# Designing a nanobody against prostate and testis expressed protein 1

The target is prostate and testis expressed protein 1 from the bear family (Ursidae), possibly a single domain of it: MTDIVQCRMCHIQFPGERCSRGRGICTAAEDEGCMTGRIFKKDGTLWLTFMGCLKNCANVDKIKWSVYWVKFRCCRGYDLCNEIL

The starting binder is a nanobody of 126 residues: QVQLQESGGGLVQAGGSLRLSCAASGNIFIVLIMGWYRQAPGKERELVASIFGYGLTLYADSVKGRFTISRDNAKNTVYLQMNSLKPEDTAVYYCAAAVARRDSSGRVIRDALNYWGQGTQVTVSS

Structure prediction before any mutation:
């Protein structure tokens, strides 16, 4: 496992579009991973995607939050791996 | 096993400010989402502000520009800075968190659970 990896950062990305806000790169420390999070509406359609570095990154499915469902996906294998999560 | 402890509520005059705090403790591997909901008498509980993992913040339209959510990741603590308070902001404010945990063998449990604080009253007088 590499000691560091670079991850895509994007604060807000709407479906089918390029990053609307906060596009960049963050550097994941040894205890971090590259993260992609997705927020889904109640009817199951994707509302937005966000990306970044996350300490203790772990895949988590179907978090209920208000009227939304949220999931997190993580990777660490190569730079910007989270762009295709 | 996870506890959320809120503080900072109270009575304030319109135009004033309050800062709410909420600390998460217990069997926590990572706090994925933290946020604040509120419920006024006779109304449904509504989401006020959320902060997601890396710092994505989202706000209800009614509080944008006046409220700021922030997080101290080292302490698993979330804050809500409430400025320019209006009587309409009067409600019980609840901290909420979506938390991933470890089992007794140290393995990450892949289902996050949602936890709620007990609520703190905010009253804004005119």
């Amino acid at each position: 496992m590499t000691d560091i990896v670079q991850c895509r950062m994007c604060h807000i990305q709407f479906p089918g579009e390029r990053c609307s806000r906060g596009r960049g790169i963050c550097t994941a420390a040894e205890d971090e991973g590259c993260m992609t999070g997705r927020i889904f509406k109640k009817d199951g359609t994707l509302w937005l995607t966000f990306m970044g570095c996350l300490k203790n990154c772990a895949n988590v499915d179907k978090i209920k939050w208000s009227v939304y469902w949220v999931k997190f996906r993580c990777c660490r294998g190569y730079d910007l791996c989270n762009e295709i999560l | 096993q996870v506890q959320l402890q809120e503080s900072g509520g109270g009575l304030v005059q319109a135009g004033g400010s309050l800062r709410l705090s909420c600390a998460a403790s217990g069997n926590i591997f990572i706090v994925l989402i933290m946020g604040w909901y509120r419920q006024a008498p006779g109304k449904e509980r509504e989401l006020v502000a959320s902060i997601f993992g890396y710092g994505l913040t989202l706000y209800a339209d009614s509080v944008k520009g006046r409220f700021t959510i922030s997080r101290d990741n080292a302490k698993n603590t979330v804050y809500l800075q409430m400025n320019s308070l209006k009587p309409e902001d009067t409600a019980v404010y609840y901290c909420a968190a979506a938390v991933a945990r470890r089992d007794s063998s140290g393995r990450v449990i892949r289902d996050a659970l949602n936890y709620w604080g007990q609520g703190t009253q905010v009253t804004v007088s005119s």

The site is a largely hydrophobic surface of target strands, including F50, I63, W65, V70 and F72, bordered by loop residues N56, V60 and S66. The binder meets it with its three CDR loops and framework residues Y37 and L47. Numbering is sequential along each chain and follows no antibody scheme.

All structures and binding changes here are computed predictions, not laboratory measurements. Each variant is made from and compared with the parent sequence, the best design up to that point. Mutations are always in the binder.

## 1. L32V

Problem: Binder L32, in CDR1, packs against target V60, I63 and F72. Is L32V predicted to strengthen binding?

Solution: No, predicted binding gets much weaker, and the parent sequence stays. Valine keeps target I63 and F72 but no longer reaches V60, and binder I33 loses target F72. Leucine's extra length probably helps fill this hydrophobic patch.

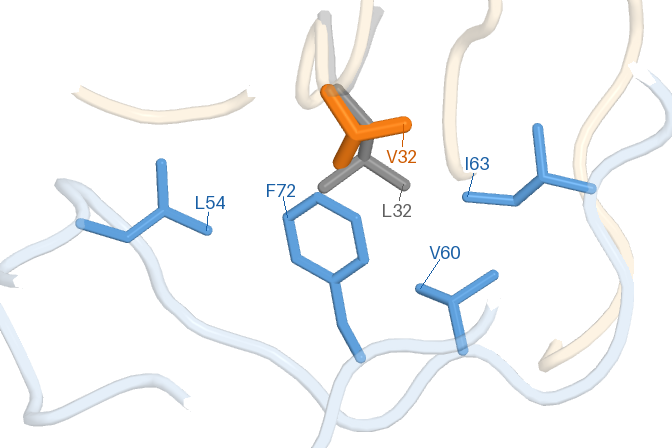
L32V beside target V60, I63 and F72, with the old side chain gray, the new one orange and target residues blue. Throughout, dashed lines are the polar contacts of just the one model drawn; the text follows the consensus of the predictions, so the two can differ.

## 2. G53T

Problem: Binder G53, in CDR2, only grazes target L54 and F72. Could G53T boost the predicted affinity?

Solution: No, it likely reduces binding and is dropped. Threonine packs against target L54 and binder S50 settles against target W65, but binder I33 loses target F72. A side chain here may crowd the neighboring packing, or the loop may need glycine's backbone freedom.

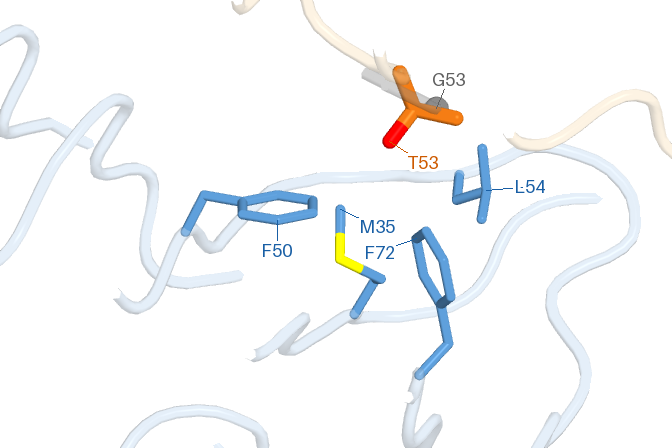
G53T with target F50, L54 and F72.

## 3. A98I and R110T

Problem: In CDR3, binder A98 rests on target W65, while R110 brushes target N59, V60 and D61. How does the A98I/R110T variant compare with the parent sequence in predicted affinity?

Solution: It falls far short in the model and is discarded. Isoleucine adds target I63 to the W65 contact, and threonine packs against target V60, yet binder I33 again loses target F72. The added bulk may shift the binder off its seat, though neither mutation is tested alone.

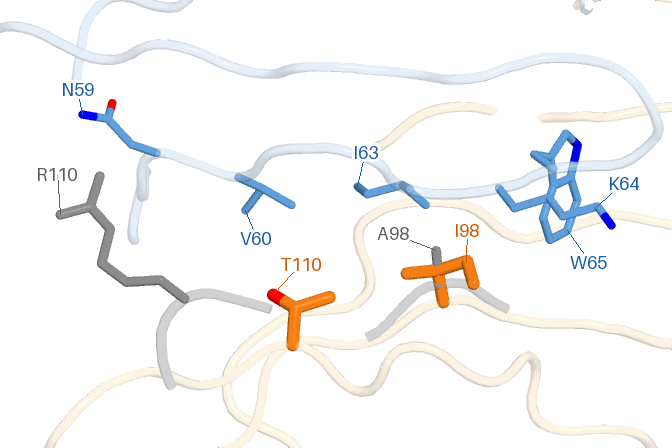
A98I and R110T with target V60, I63 and W65.

## 4. G53E and L56G

Problem: In CDR2, binder G53 lies lightly against target L54 and F72, and L56 packs on target I12 and F50. Do G53E and L56G strengthen the modelled binding?

Solution: No, modelled binding gets much weaker, so neither is kept. Glutamate lies against target L54, while glycine 56 makes no lasting contact. Binder I30 and I33 lose their packing on target N56 and F72, respectively. Removing a hydrophobic side chain and placing a charge beside nonpolar residues could both contribute.

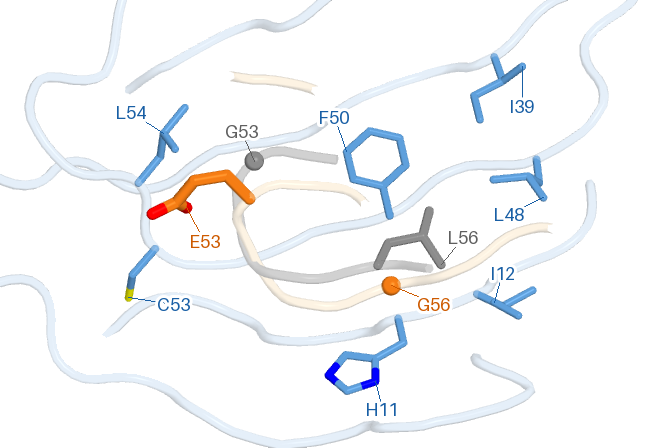
L56G and G53E with target I12, F50 and L54.

## 5. S50F, L58T and R110Y

Problem: In CDR2, binder S50 hydrogen-bonds to target W65 and L58 packs against target W47. In CDR3, R110 skims target N59, V60 and D61. Could S50F, L58T and R110Y together raise the predicted affinity?

Solution: No, they likely reduce binding sharply, and the parent sequence stays. The model cannot place this variant reliably, so its contacts are unknown. Phenylalanine cannot make serine's hydrogen bond and threonine offers less hydrophobic surface than leucine, but this variant cannot separate the effects.

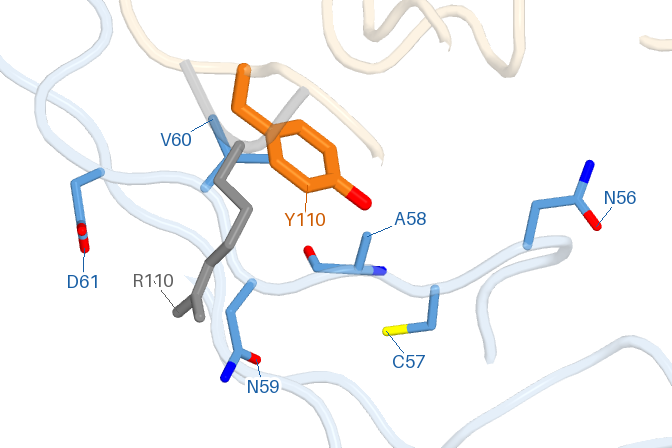
R110Y, with the variant laid onto the earlier design's pose, near target N59, V60 and D61.

## 6. L58T

Problem: Binder L58 leans on the aromatic ring of target W47. With L58T alone, how does the expected affinity compare with that of the parent sequence?

Solution: It is predicted to fall far short, and L58T is dropped. Again no dependable binding arrangement emerges. This mutation is therefore enough for a large loss, though that does not clear its companions in variant 5. The surface at target W47 probably needs a larger, fully nonpolar partner.

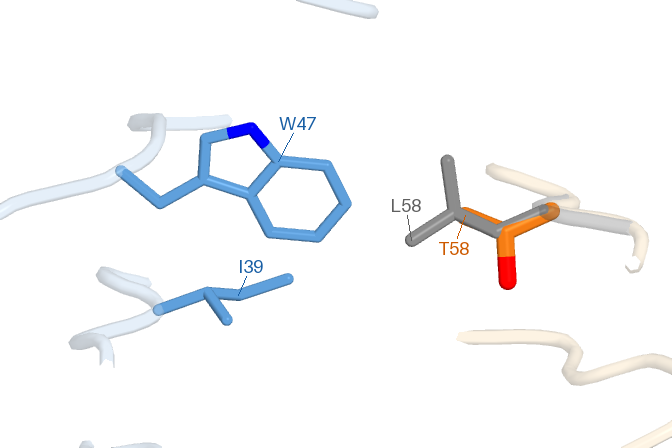
L58T, with the variant laid onto the earlier design's pose, near target I39 and W47.

## 7. I33L and A97W

Problem: Binder I33, in CDR1, packs among target I63, W65, V70 and F72. Binder A97, in CDR3, grazes target W65. Are I33L and A97W predicted to tighten binding?

Solution: No, predicted binding gets weaker, and both are left behind. Leucine loses target F72 while keeping the rest, and tryptophan still only grazes target W65. Binder R110 gains packing on target D61. Isoleucine's branching may fit this spot better, although the bulky tryptophan could also be responsible.

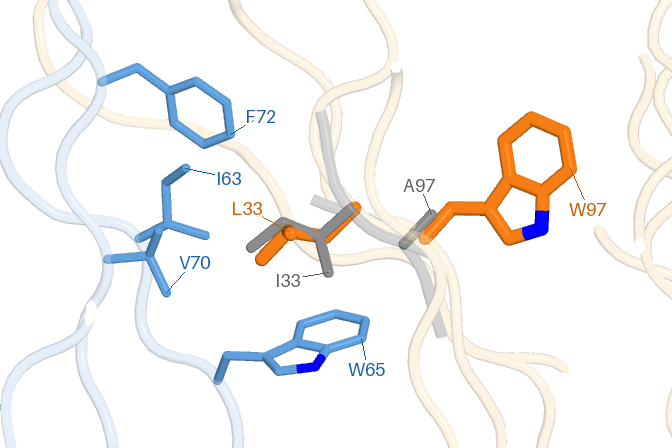
I33L and A97W with target I63, W65, V70 and F72.

## 8. A100L and L113F

Problem: In CDR3, binder A100 just reaches target V60, and L113 has no persistent target contact. Could A100L and L113F boost the modelled affinity?

Solution: Yes, they likely boost binding, and this variant becomes the parent sequence. Leucine 100 packs against target V60, while phenylalanine 113 still makes no lasting contact. Covering the nonpolar valine is a plausible source of the gain, but an indirect effect of L113F on the loop cannot be excluded.

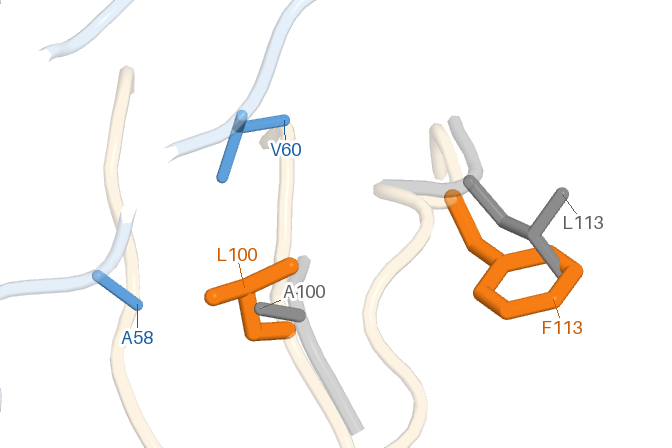
A100L and L113F with target A58 and V60.

## 9. G55K

Problem: Binder G55, in CDR2, makes no stable contact with the target. How does the G55K variant compare with the parent sequence in computed affinity?

Solution: It outperforms the parent sequence in the model and replaces it. Lysine packs against target H11, although binder L32 loses target I63. The gain probably comes from lysine's hydrocarbon stem covering surface that glycine cannot reach.

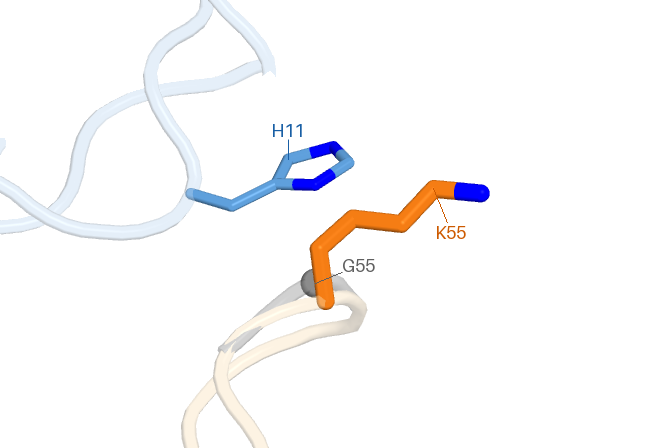
G55K with target H11.

## 10. K55V, L58I and A97L

Problem: In CDR2, binder K55 packs on target H11, and L58 now lies against target W47 and L48. In CDR3, A97 brushes target W65. Do K55V, L58I and A97L strengthen the predicted binding?

Solution: Yes, predicted binding strengthens, and all three enter the parent sequence. Valine keeps target H11 and adds M9 and F50, isoleucine preserves the contacts at 58, and leucine 97 only brushes target W65. Binder L32 regains target I63 and binder L56 picks up target L48, while binder Y54 loses a hydrogen bond to the backbone of target K55.

Valine's broader packing may explain the gain, but it is not isolated. Isoleucine and threonine both branch near the backbone, so the loss with L58T more likely reflects polarity or size than branching.

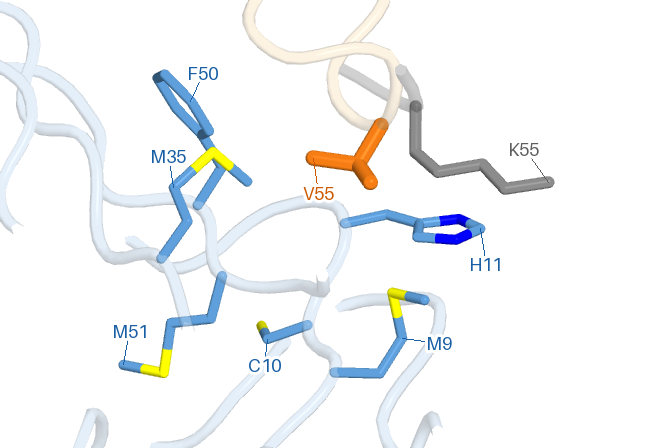
K55V with target M9, H11 and F50.

## 11. F52Y

Problem: Binder F52, in CDR2, sits among target I39, F50, W65 and V70. Could F52Y improve the expected affinity?

Solution: No, binding likely stays level, and the parent sequence keeps F52. Tyrosine makes the same contacts, while binder I58 loses target W47. The shared aromatic ring seems to do the work, with the hydroxyl tolerated but bringing no evident benefit.

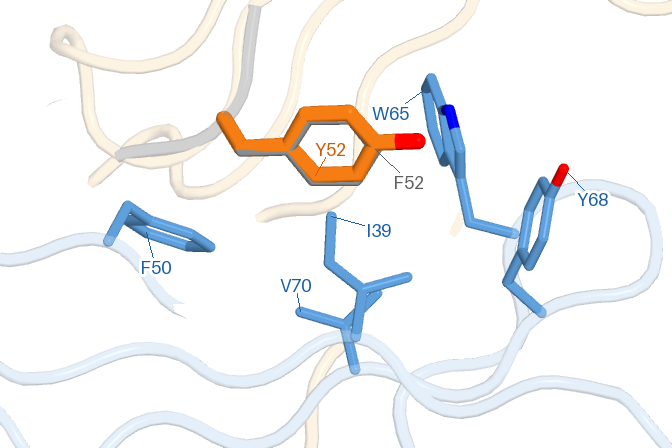
F52Y with target I39, F50, W65 and V70.

## 12. L32D, I33Y and T57N

Problem: In CDR1, binder L32 and I33 together cover target V60, I63, W65, V70 and F72. In CDR2, T57 has no regular target contact. How does the L32D/I33Y/T57N variant compare with the parent sequence in predicted affinity?

Solution: It falls far short in the prediction and is discarded. No trustworthy placement is found. Aspartate would bury a charge in a hydrophobic patch, and tyrosine may be too large for the space at 33, but the individual effects are unresolved.

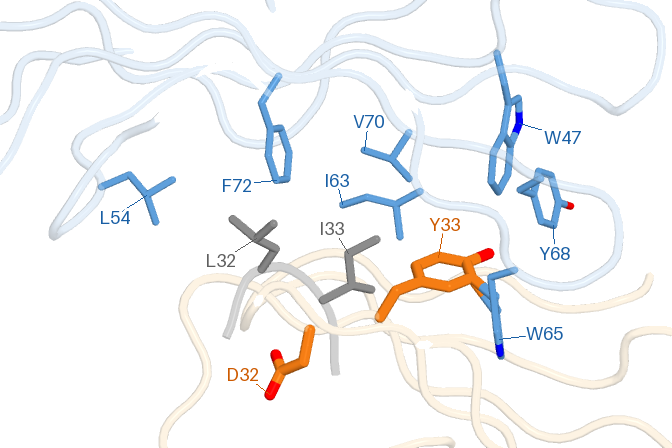
I33Y and L32D with target I63, W65, V70 and F72.

## 13. F52E

Problem: The ring of binder F52 packs against target I39, F50, W65 and V70. Is F52E predicted to strengthen binding?

Solution: No, predicted binding gets much weaker, and F52 stays. The model settles on no reliable complex. Glutamate removes the ring and brings a charge that is costly to take out of water. Together with F52Y, this suggests that the pocket favors a large, uncharged aromatic side chain.

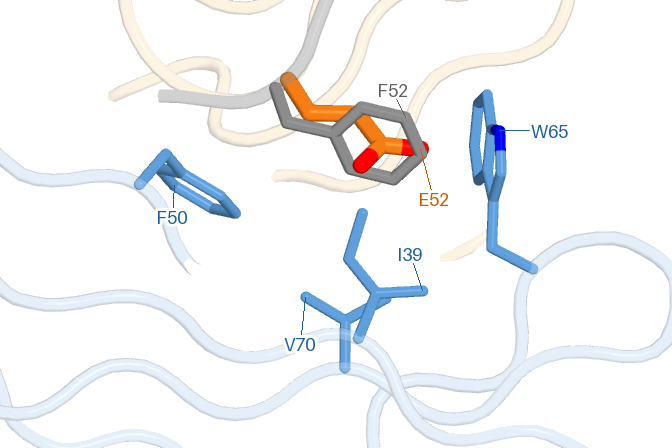
F52E, with the variant laid onto the earlier design's pose, among target I39, F50, W65 and V70.

## 14. F29G and G35N

Problem: In CDR1, binder F29 packs on target N56, and G35 grazes target W65. Could F29G and G35N boost the computed affinity?

Solution: No, they likely reduce binding and are dropped. Asparagine hydrogen-bonds to target W65, but glycine 29 loses its contact. Binder I30, L32 and I33 also lose target L54, V60 and I63, respectively. Loosened CDR1 packing apparently outweighs the new bond and some added packing elsewhere, and either mutation could cause it.

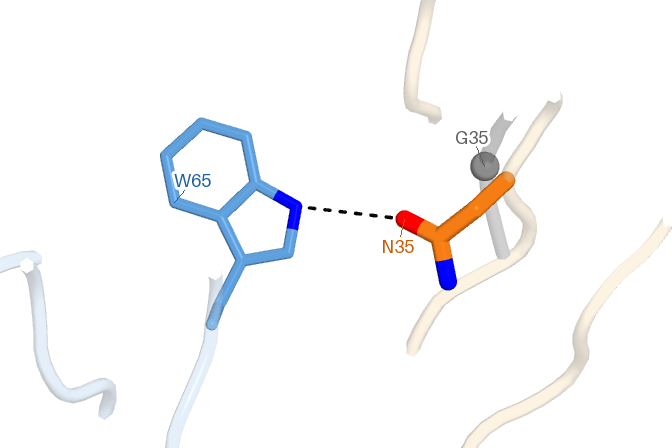
G35N with target W65.

## 15. F29S and L56N

Problem: Binder F29 rests on target N56, while binder L56 covers target I12, L48 and F50. How does the F29S/L56N variant compare with the parent sequence in modelled affinity?

Solution: It falls short in the model, so the parent sequence stays. Serine 29 hydrogen-bonds through its backbone to target N56. The binder's new asparagine bonds to the backbone of target H11 and keeps target F50, but loses I12 and L48. Binder V55 also loses target M9. The hydrogen bonds probably do not repay the lost packing, since these polar groups can already bond to water.

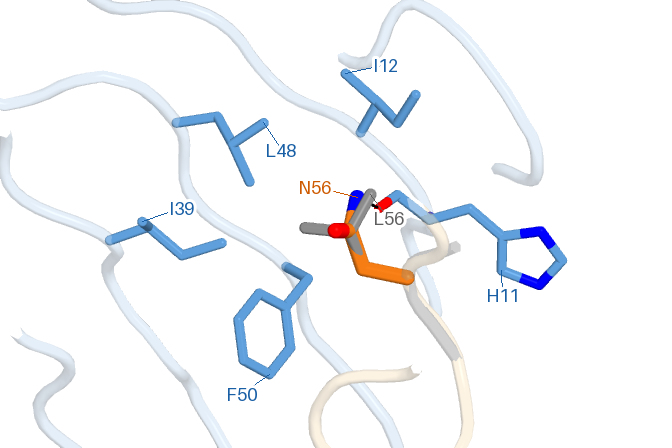
L56N with target H11, I12, L48 and F50.

## 16. G35M, L56Y and A112N

Problem: Binder G35 brushes target W65, and L56 packs on target I12, L48 and F50. In CDR3, A112 rests on target I63. Do G35M, L56Y and A112N strengthen the expected binding?

Solution: No, binding is predicted to get much weaker, and none is kept. The variant cannot be positioned with confidence. Every mutation enlarges a side chain close to the target, so crowding is plausible, but its source is unclear.

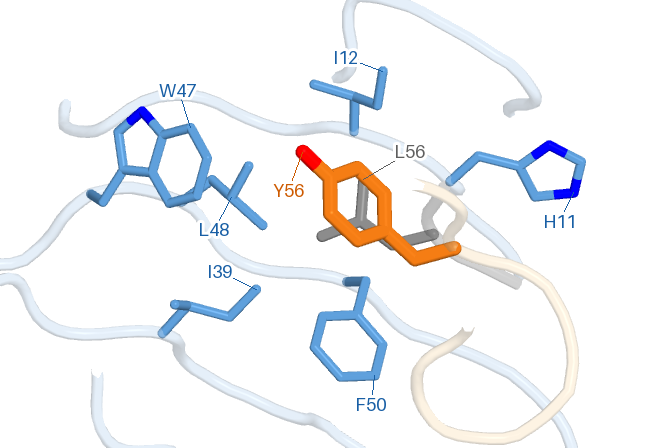
L56Y with target I12, L48 and F50.

## 17. Y54R, L56I and T57W

Problem: In CDR2, binder Y54 packs on target L54, binder L56 covers target I12, L48 and F50, and binder T57 makes no lasting contact. Could Y54R, L56I and T57W raise the predicted affinity?

Solution: No, they likely reduce binding, and the parent sequence stays. Arginine and isoleucine keep their predecessors' contacts, and tryptophan gains none. Binder V55 loses target M9, hinting at a shifted loop, but the contacts otherwise explain little.

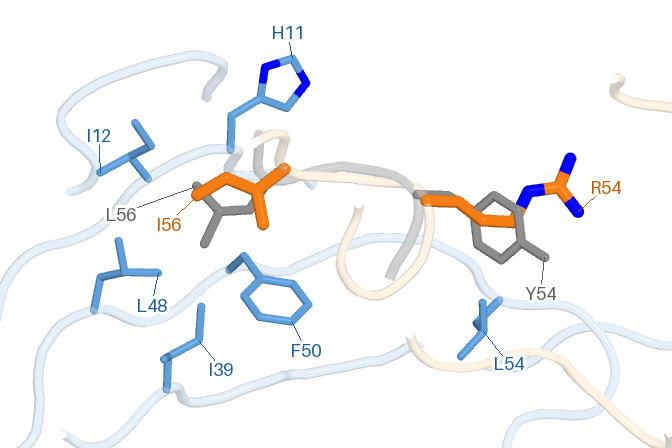
L56I and Y54R with target I12, L48, F50 and L54.

## The best design

Variant 10 is the best overall, carrying G55V, L58I, A97L, A100L and L113F relative to the start. It is predicted to bind far better than the starting nanobody, with a confidently modelled interface.

Its sequence is: QVQLQESGGGLVQAGGSLRLSCAASGNIFIVLIMGWYRQAPGKERELVASIFGYVLTIYADSVKGRFTISRDNAKNTVYLQMNSLKPEDTAVYYCALAVLRRDSSGRVIRDAFNYWGQGTQVTVSS

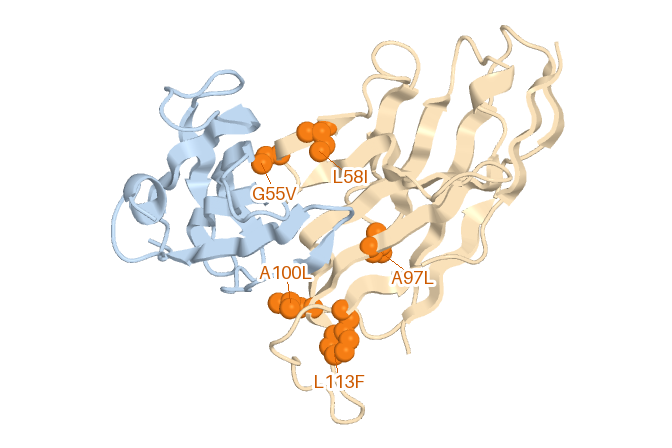
The whole final complex, with the target pale blue, the binder pale orange and side chains that differ from the start as orange spheres.

## What this target wants from a binder

The predictions favor closely fitted hydrophobic packing. Binder L32 and I33 cover the patch around target I63 and F72, where even conservative mutations appear in variants with weaker predicted binding. Position 52 suits phenylalanine or tyrosine, and position 58 suits leucine or isoleucine against target W47 and L48. Around target W65, the best design keeps binder Y37, L47, small alanines at 96 and 98, and the hydrogen bond from S50.

The modelled gains accompany added packing at the edges: binder L100 on target V60, and binder V55 on target M9, H11 and F50. The predictions also favor keeping binder G53, and lean toward F29, G35 and L56, though these last three change only in combinations.

They argue against a shorter side chain at 32, a charge at 52, threonine at 53 or 58, and, less certainly, extra bulk near target I63 and W65. New contacts or hydrogen bonds are not favored when they come at the cost of the existing hydrophobic fit.